A binder for this bacterial macro domain-containing protein faces a chemically mixed surface near the C-terminus. Acidic loops lie beside a helix bearing both positive and negative charges, and the chain ends in a pair of phenylalanines. Covering this site means burying nonpolar groups without stranding the neighbouring charges.

The target sequence is: MERHTKIFVFGSNLAGRHGKGAALFARQYHGAINGKGEGFQGASYAIPTKNQKLESLPLEQIKEAANRFKAFAATHPEMLFQVTPIGCGLAGYVPVEIAPMFEGCPDNCELPDEFRKVLERQAFF

The starting nanobody is: EVQLVESGGGLVQPGGSLRLSCAASDYTFSIPGMGWYRQAPGKGREFVAAILSGGSTKYADSVKGRFTISRDNSKNTVYLQMNSLRAEDTAVYYCAATTRRNRRKLYWGQGTQVTVSS

Structure prediction before any mutation:
């Protein structure tokens, strides 16, 4: 039996208002903390995709947040990160724009099917 | 680093069948994408079939309806069932796979020879 702590990775806003979608689910079931817009919280990890006004962040800012997530995951091999399709709901991006940010994720990261399809199709096709 | 070992190649008559297998080792997680390429003498390596981590498949037009790709995730093994073989299917068949860390990079096996001849 693996001894990994499972961490729910979700898209957030910078104000940490976890009021809808994956962020609400994270607050309800995975210990996400209202007011904390980025990083490890409870049994979850927030990657900001929207600002405090709930407007979509530029892709460059999302990429930098994704890079911080990957660095965190690399130093926590005892955790298993379950990544959701961040940025592809209310933030309005599509998987082909976001999924490349997750190339190079440590092996303890499980990517969502939407991202896996994009990356694997790019390998074979 | 992941290691891929192909098996099941050989000599077969036109219209015959072969089943190729490729087992991945030195990798503790499920292999995300797996597939097959082939290279005939004097030609470039060409795509044959792939099966992605979610189970979706794609085939080269030249093999559709004759070849079936499948996988056994508990064994990190991909299979290629080749039916109705033709002389133009003669090639070295290479297993290809991605890893969780490098989903956009293909790792290659050493290949297995398939020869279709009367």
């Amino acid at each position: 039996m693996e001894r990994h702590t499972k961490i729910f990775v979700f898209g957030s806003n910078l104000a940490g208002r976890h009021g809808k979608g994956a962020a609400l689910f994270a607050r309800q079931y995975h210990g996400a903390i209202n007011g904390k817009g980025e990083g490890f919280q409870g049994a979850s990890y927030a990657i900001p995709t929207k600002n405090q006004k709930l407007e979509s962040l530029p892709l460059e800012q999302i990429k930098e947040a994704a890079n911080r997530f990957k660095a965190f995951a690399a130093t926590h091999p005892e955790m298993l990160f379950q990544v959701t399709p961040i940025g592809c709901g209310l933030a309005g991006y599509v998987p082909v724009e976001i999924a490349p940010m997750f190339e190079g994720c440590p092996d303890n990261c499980e990517l969502p099917d939407e991202f896996r399809k994009v990356l694997e199709r790019q390998a074979f096709f | 680093e992941v290691q891929l070992v192909e098996s099941g190649g050989g000599l077969v008559q036109p219209g015959g069948s072969l089943r190729l297998s490729c087992a991945a080792s030195d990798y503790t997680f499920s292999i995300p994408g797996m597939g097959w390429y082939r290279q005939a003498p004097g030609k470039g390596r060409e795509f044959v079939a792939a099966i992605l981590s979610g189970g979706s498949t794609k085939y080269a037009d030249s093999v559709k309806g004759r070849f079936t790709i499948s996988r056994d995730n508990s064994k990190n093994t991909v299979y290629l069932q080749m039916n109705s073989l033709r002389a133009e299917d003669t090639a070295v068949y290479y297993c290809a796979a991605t890893t969780r860390r490098n989903r956009r990079k293909l790792y290659w096996g050493q290949g297995t020879q398939v020869t279709v001849s009367s």

Residues are numbered sequentially along each chain, not by an antibody scheme. Structures and changes in binding both come from a computational model, and neither is measured in the laboratory. Each candidate is built on and compared with the current lead, initially the starting nanobody. All substitutions are in the binder.

## Candidate 1

Changing Pro32 to Asn and Gly35 to Met, both in CDR1, greatly reduces predicted binding. Pro32 rests against target Glu120 in the current lead, while Gly35 grazes target Phe124. The candidate has no reliable pose, but methionine may crowd the phenylalanine, or losing proline may loosen the loop.

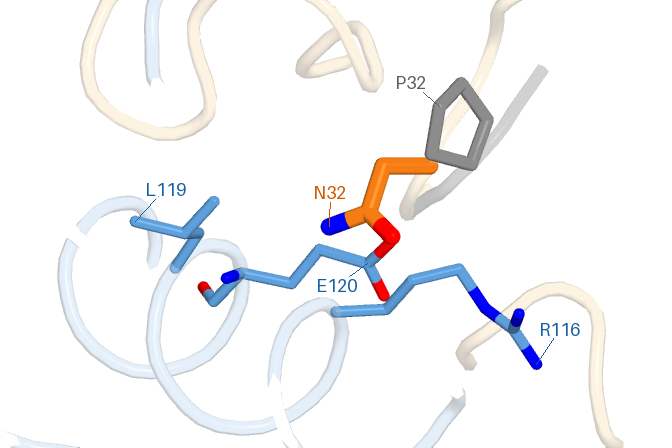
Pro32 to Asn, overlaid on the earlier pose near target Arg116, Leu119 and Glu120, with the old side chain gray, the new one orange and the target blue. The close-ups each come from a single predicted structure, whose polar contacts are dashed; the description keeps to bonds found in a majority of the models.

## Candidate 2

With Gly35 to Trp, Thr98 to Ala and Asn102 to Ser, the nanobody is far less likely to bind, by the model. The original residues only brush the target, so lost contacts hardly explain why no dependable complex forms. Bulk at position 35 is again a suspect.

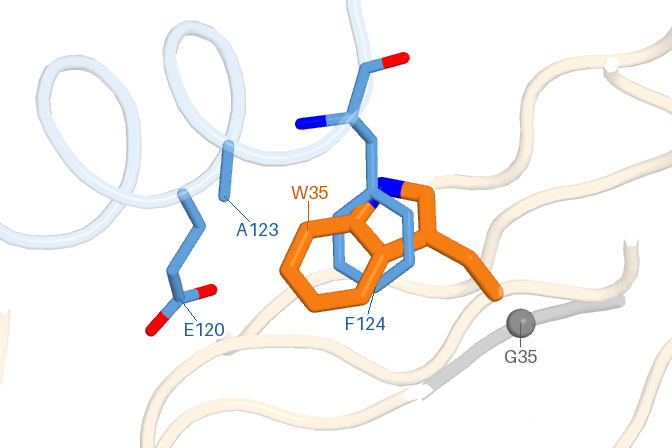
Gly35 to Trp, overlaid on the earlier pose near target Glu120, Ala123 and Phe124.

## Candidate 3

Gly33 to Ala in CDR1 and Gly54 to Asp in CDR2 improve predicted binding. Where glycine scarcely reaches target Glu120 and Phe124, alanine packs against both, suggesting that its methyl group fills a small gap. Asp54 only skims target Lys117, and binder Pro32 and Leu52 lose their packing. Both substitutions enter the current lead, their contributions unseparated.

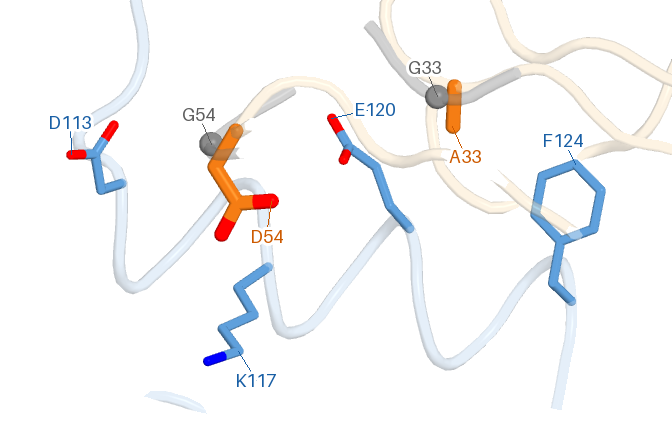
Gly33 to Ala and Gly54 to Asp, with target Asp113, Lys117, Glu120 and Phe124.

## Candidate 4

Phe29 to Arg and Ala33 to Arg sharply reduce predicted binding. Phe29 lies against target Asp107 and Ala33 against target Glu120, so positive charges might seem suitable. The model cannot place this candidate with confidence, however, perhaps because arginine overfills the space that accommodates alanine.

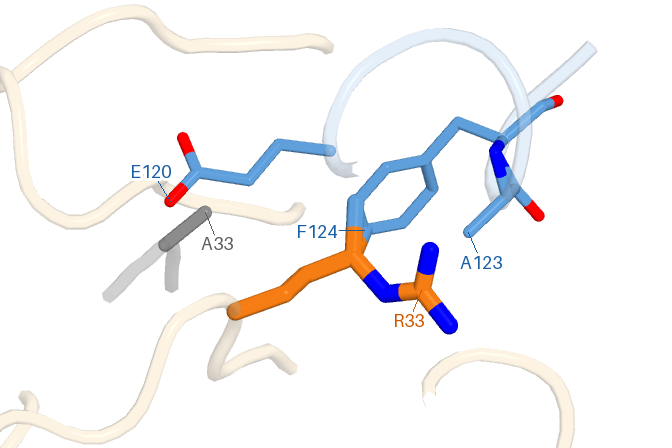
Ala33 to Arg, with target Glu120, Ala123 and Phe124.

## Candidate 5

The combination of Gly35 to Lys, Arg100 to Phe and Arg104 to Lys leaves predicted binding greatly reduced and the pose uncertain. In CDR3, Arg100 hydrogen-bonds to the backbone of target Asp107 and Cys109 and forms a salt bridge with target Glu110. Phenylalanine can do neither, although enlarging position 35 or disturbing Arg104's packing on the target helix could also contribute.

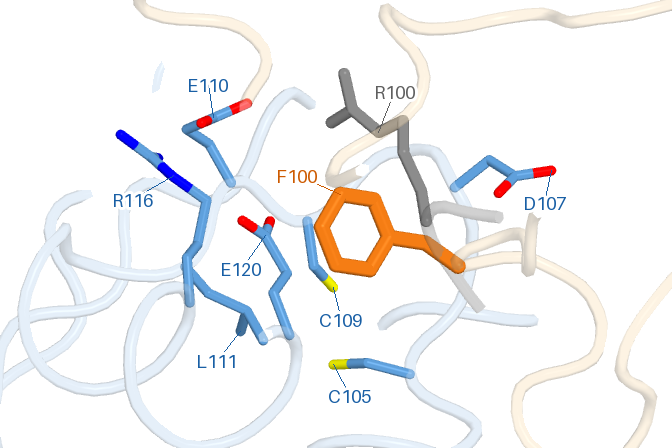
Arg100 to Phe, overlaid on the earlier pose near target Asp107, Cys109 and Glu110.

## Candidate 6

Asp54 to Arg with Arg104 to Pro makes binding much less likely, by the model, and yields no trustworthy pose. Arg104 packs against target Pro100, Glu103, Leu119 and Gln122, and its backbone hydrogen-bonds to that glutamate. Proline lacks an amide hydrogen and restricts the backbone, which may disrupt this arrangement. Arg54 could also repel target Lys117.

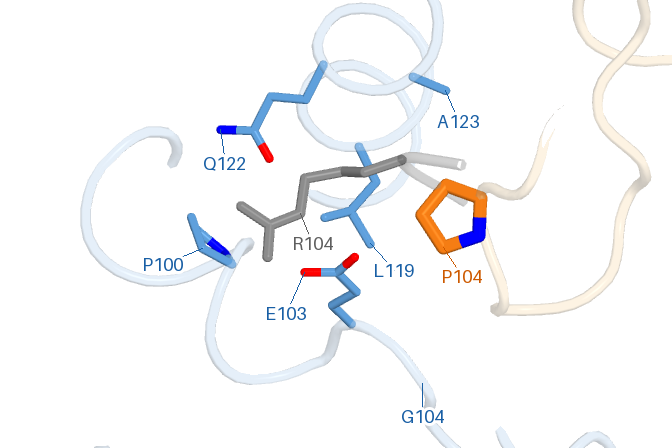
Arg104 to Pro, with target Pro100, Glu103, Leu119 and Gln122.

## Candidate 7

When Lys58 to Tyr in CDR2 accompanies Arg104 to Ser, predicted binding is improved. Tyrosine keeps lysine's packing on target Phe125 and adds a hydrogen bond to target Arg121, plausibly a better neighbour for a hydroxyl than for a positive charge. Serine covers less surface than arginine, but retains the backbone bond to target Glu103 and adds a side-chain bond to it. Despite some lost packing on the terminal phenylalanines, the pair is carried into the current lead.

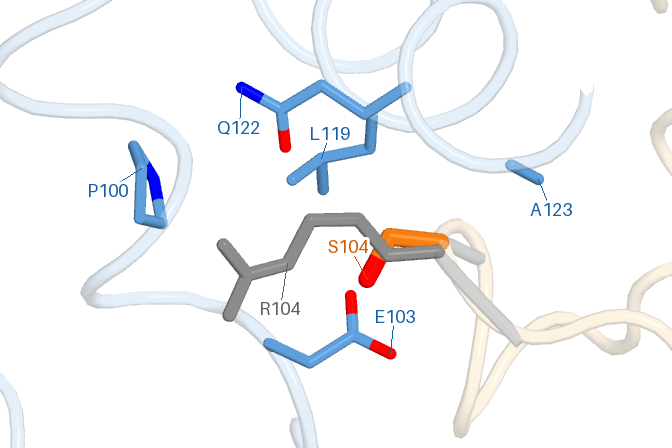
Arg104 to Ser, with target Pro100, Glu103, Leu119 and Gln122.

## Candidate 8

After Asp54 to Tyr and Ser104 to Thr, predicted binding is greatly reduced. In the current lead, Asp54 now forms a salt bridge with target Lys117, whereas tyrosine merely leans on it. Threonine packs against target Glu103, Leu119 and Gln122 but loses serine's hydrogen bonds. The added packing seems a poor exchange for these polar contacts.

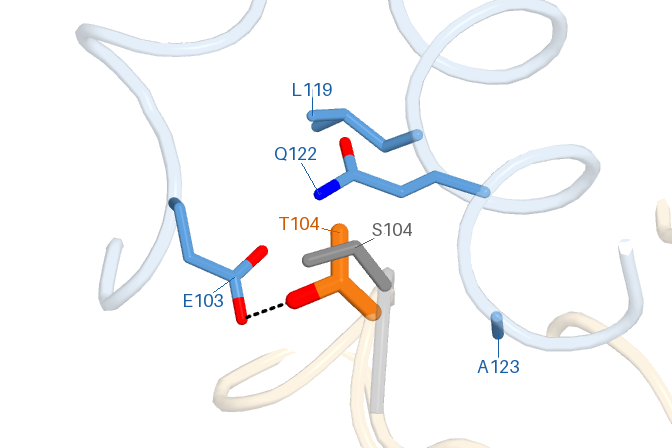
Ser104 to Thr, with target Glu103, Leu119 and Gln122.

## Candidate 9

Leu52 to Glu and Arg100 to Phe give a candidate far less likely to bind, by the model, with no credible pose. Arg100's bonds to the acidic target loop are again forfeited. Glutamate also brings negative charge to a CDR2 position that lightly touches target Glu120 and Phe124, so either substitution could be responsible.

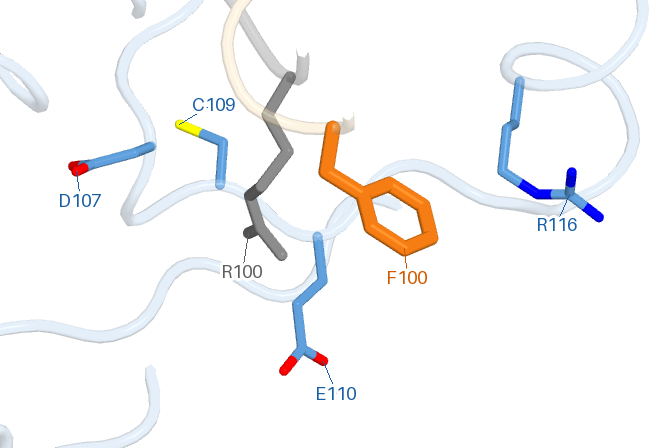
Arg100 to Phe, with target Asp107, Cys109, Glu110 and Arg116.

## Candidate 10

Phe29 to Thr together with Arg103 to Gln markedly reduces predicted binding. Thr29 gives up the contact with target Asp107. Binder Arg103, despite the like charge of nearby target Arg116, packs on that residue and on target Leu119, forms a salt bridge with target Glu120 and bonds through its backbone to target Glu103. Shorter, neutral glutamine only grazes the site, suggesting that reach and charge matter here.

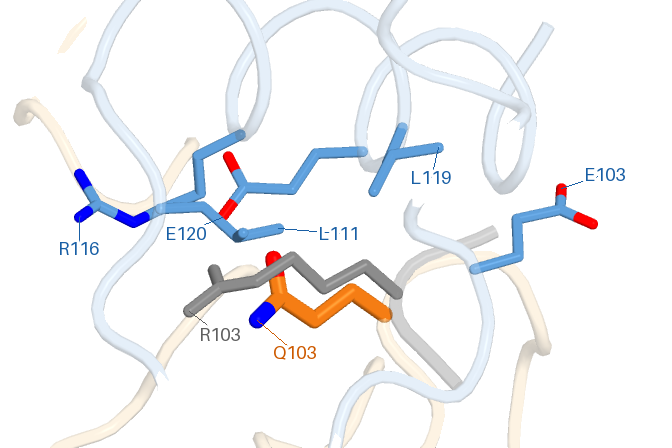
Arg103 to Gln, with target Glu103, Arg116, Leu119 and Glu120.

## Candidate 11

Predicted binding is greatly reduced by Ala50 to Trp, Tyr58 to Leu and Arg103 to Gln, and no pose is convincing. Tryptophan may be too large where Ala50 meets target Phe124. Leucine cannot reproduce tyrosine's hydrogen bond to target Arg121, nor glutamine the salt bridge with target Glu120.

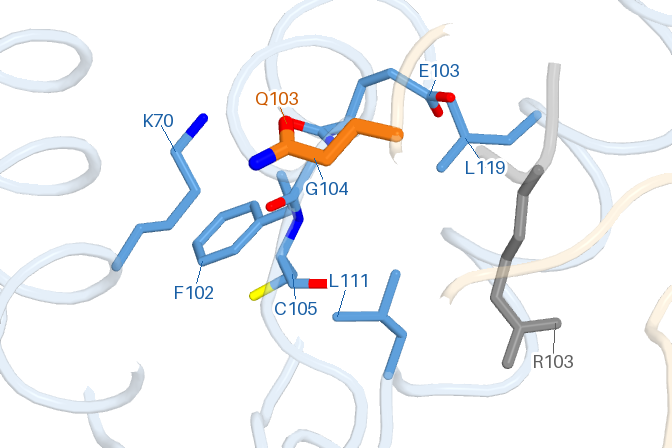
Arg103 to Gln, overlaid on the earlier pose near target Glu103, Leu111 and Leu119.

## Candidate 12

Arg101 to Ile and Leu106 to Thr, both in CDR3, make binding far less likely, by the model. Arg101 pairs backbone to backbone with target Gly104, while Leu106 covers target Ala123 and Phe124. Without a reliable pose the cause is uncertain, but branched isoleucine may distort the pairing, and threonine offers less nonpolar surface.

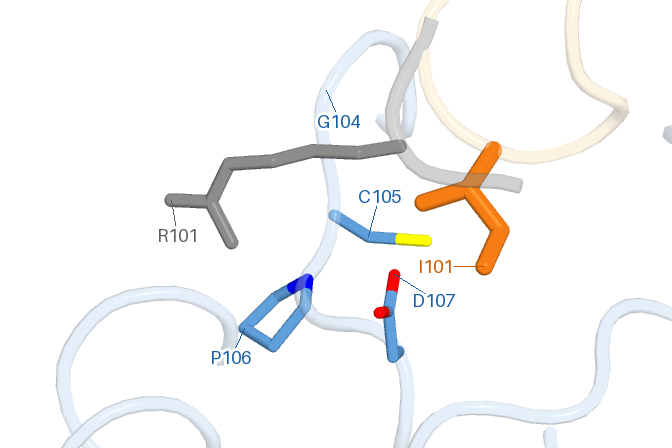
Arg101 to Ile, with target Gly104, Cys105, Pro106 and Asp107.

## Candidate 13

With Phe29 to Tyr and Leu52 to Lys, predicted binding is heavily reduced and the complex is poorly defined. Tyrosine adds only a hydroxyl to the ring beside target Asp107. Lysine places a charge near target Arg121 and Phe124, which may be the more disruptive change.

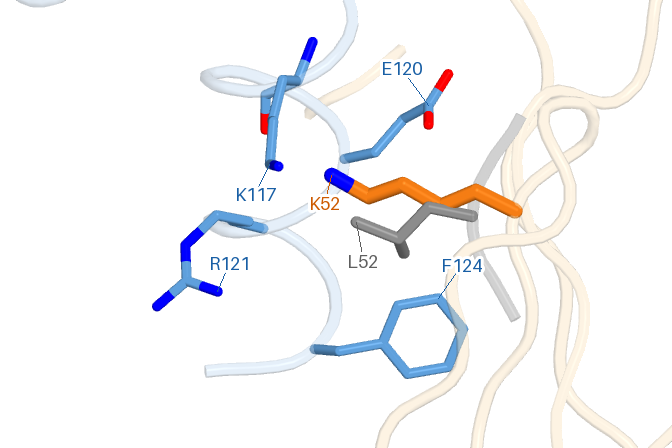
Leu52 to Lys, overlaid on the earlier pose near target Glu120, Arg121 and Phe124.

## Candidate 14

Ser53 to Glu in CDR2 and Ser104 to Leu reduce predicted binding. Glu53 gains a salt bridge with target Arg116 but replaces serine's side-chain hydrogen bond to target Glu120 with a close like charge. Leu104 adds packing but lacks the hydroxyl that bonds to target Glu103. Both backbone hydrogen bonds survive, which may limit the damage.

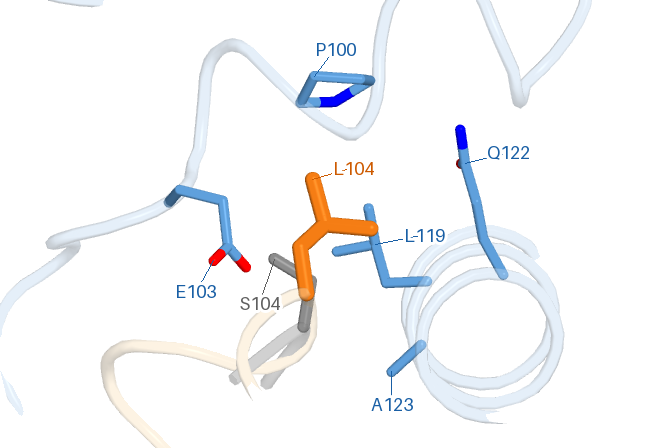
Ser104 to Leu, with target Glu103, Leu119 and Gln122.

## Candidate 15

A candidate carrying Ala33 to Gly, Arg103 to Gly and Ser104 to Asn is much less likely to bind, by the model. Gly33 exchanges packing on target Glu120 for a backbone hydrogen bond. Gly103 loses the salt bridge, and neither it nor Asn104 bonds to target Glu103. The pose shifts, as might be expected if this part of CDR3 anchors the nanobody.

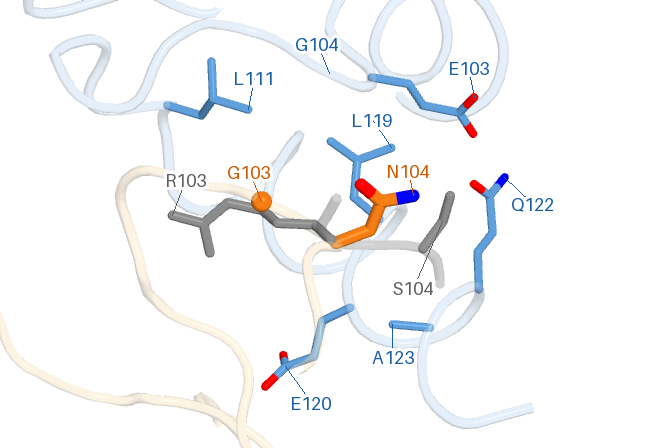
Arg103 to Gly and Ser104 to Asn, with target Glu103, Leu119 and Glu120.

## Candidate 16

Phe29 to Ser, Leu52 to Phe and Asn102 to Phe improve predicted binding. Ser29 hydrogen-bonds to target Asp107 in place of packing on it. Phe52 packs against target Glu120, Arg121, Phe124 and Phe125, where leucine makes only glancing contact, so a broad, uncharged ring appears to suit this spot. Phe102 rests on target Gly104, whereas asparagine only brushes target Glu103. Binder Asp54 also gains a salt bridge, and Ser56 a hydrogen bond, with target Arg121. All three substitutions join the current lead, and none can be credited alone.

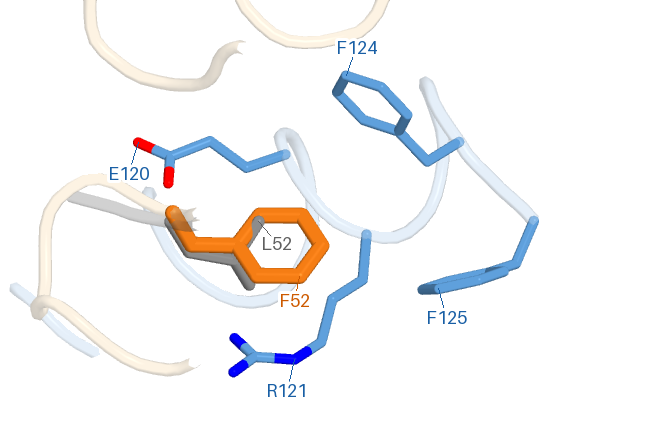
Leu52 to Phe, with target Glu120, Arg121, Phe124 and Phe125.

## What the predictions favor

Candidate 16 is the best design overall, with a confidently modelled interface and predicted binding greatly improved over the start. It combines the substitutions of candidates 3, 7 and 16.

Its sequence is: EVQLVESGGGLVQPGGSLRLSCAASDYTSSIPAMGWYRQAPGKGREFVAAIFSDGSTYYADSVKGRFTISRDNSKNTVYLQMNSLRAEDTAVYYCAATTRRFRSKLYWGQGTQVTVSS

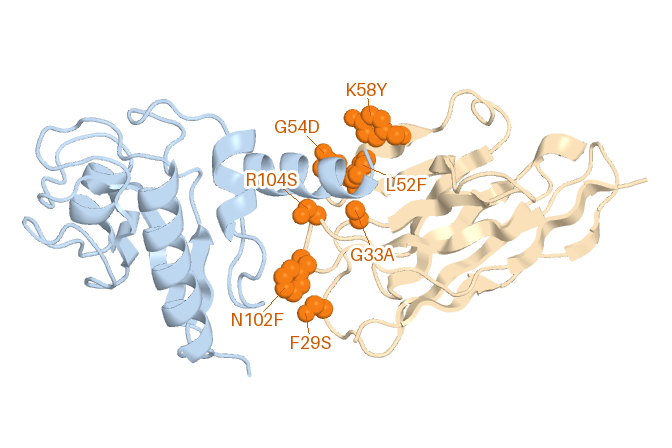
The final complex, with the target pale blue, the binder pale orange and side chains that differ from the start as orange spheres.

The predictions favor nonpolar cover for target Phe124 and Phe125, supplied by binder Tyr37, Phe47, Phe52, Tyr58 and Leu106. Around it they favor matched polar partners: binder Arg100 and Arg103 for target Glu110 and Glu120, serines at 29, 53 and 104 for target Asp107, Glu120 and Glu103, and binder Asp54, Ser56 and Tyr58 for target Arg121. The CDR3 backbone bonds to target Glu103 and Gly104 also appear worth preserving.

Because substitutions always come in groups, the cautions are inferences. The predictions favor keeping binder positions 33, 35 and 50 small, and avoiding charge at 52, proline at 104, loss of the arginines at 100 and 103, and extra packing gained at the expense of hydrogen bonds to the target's glutamates.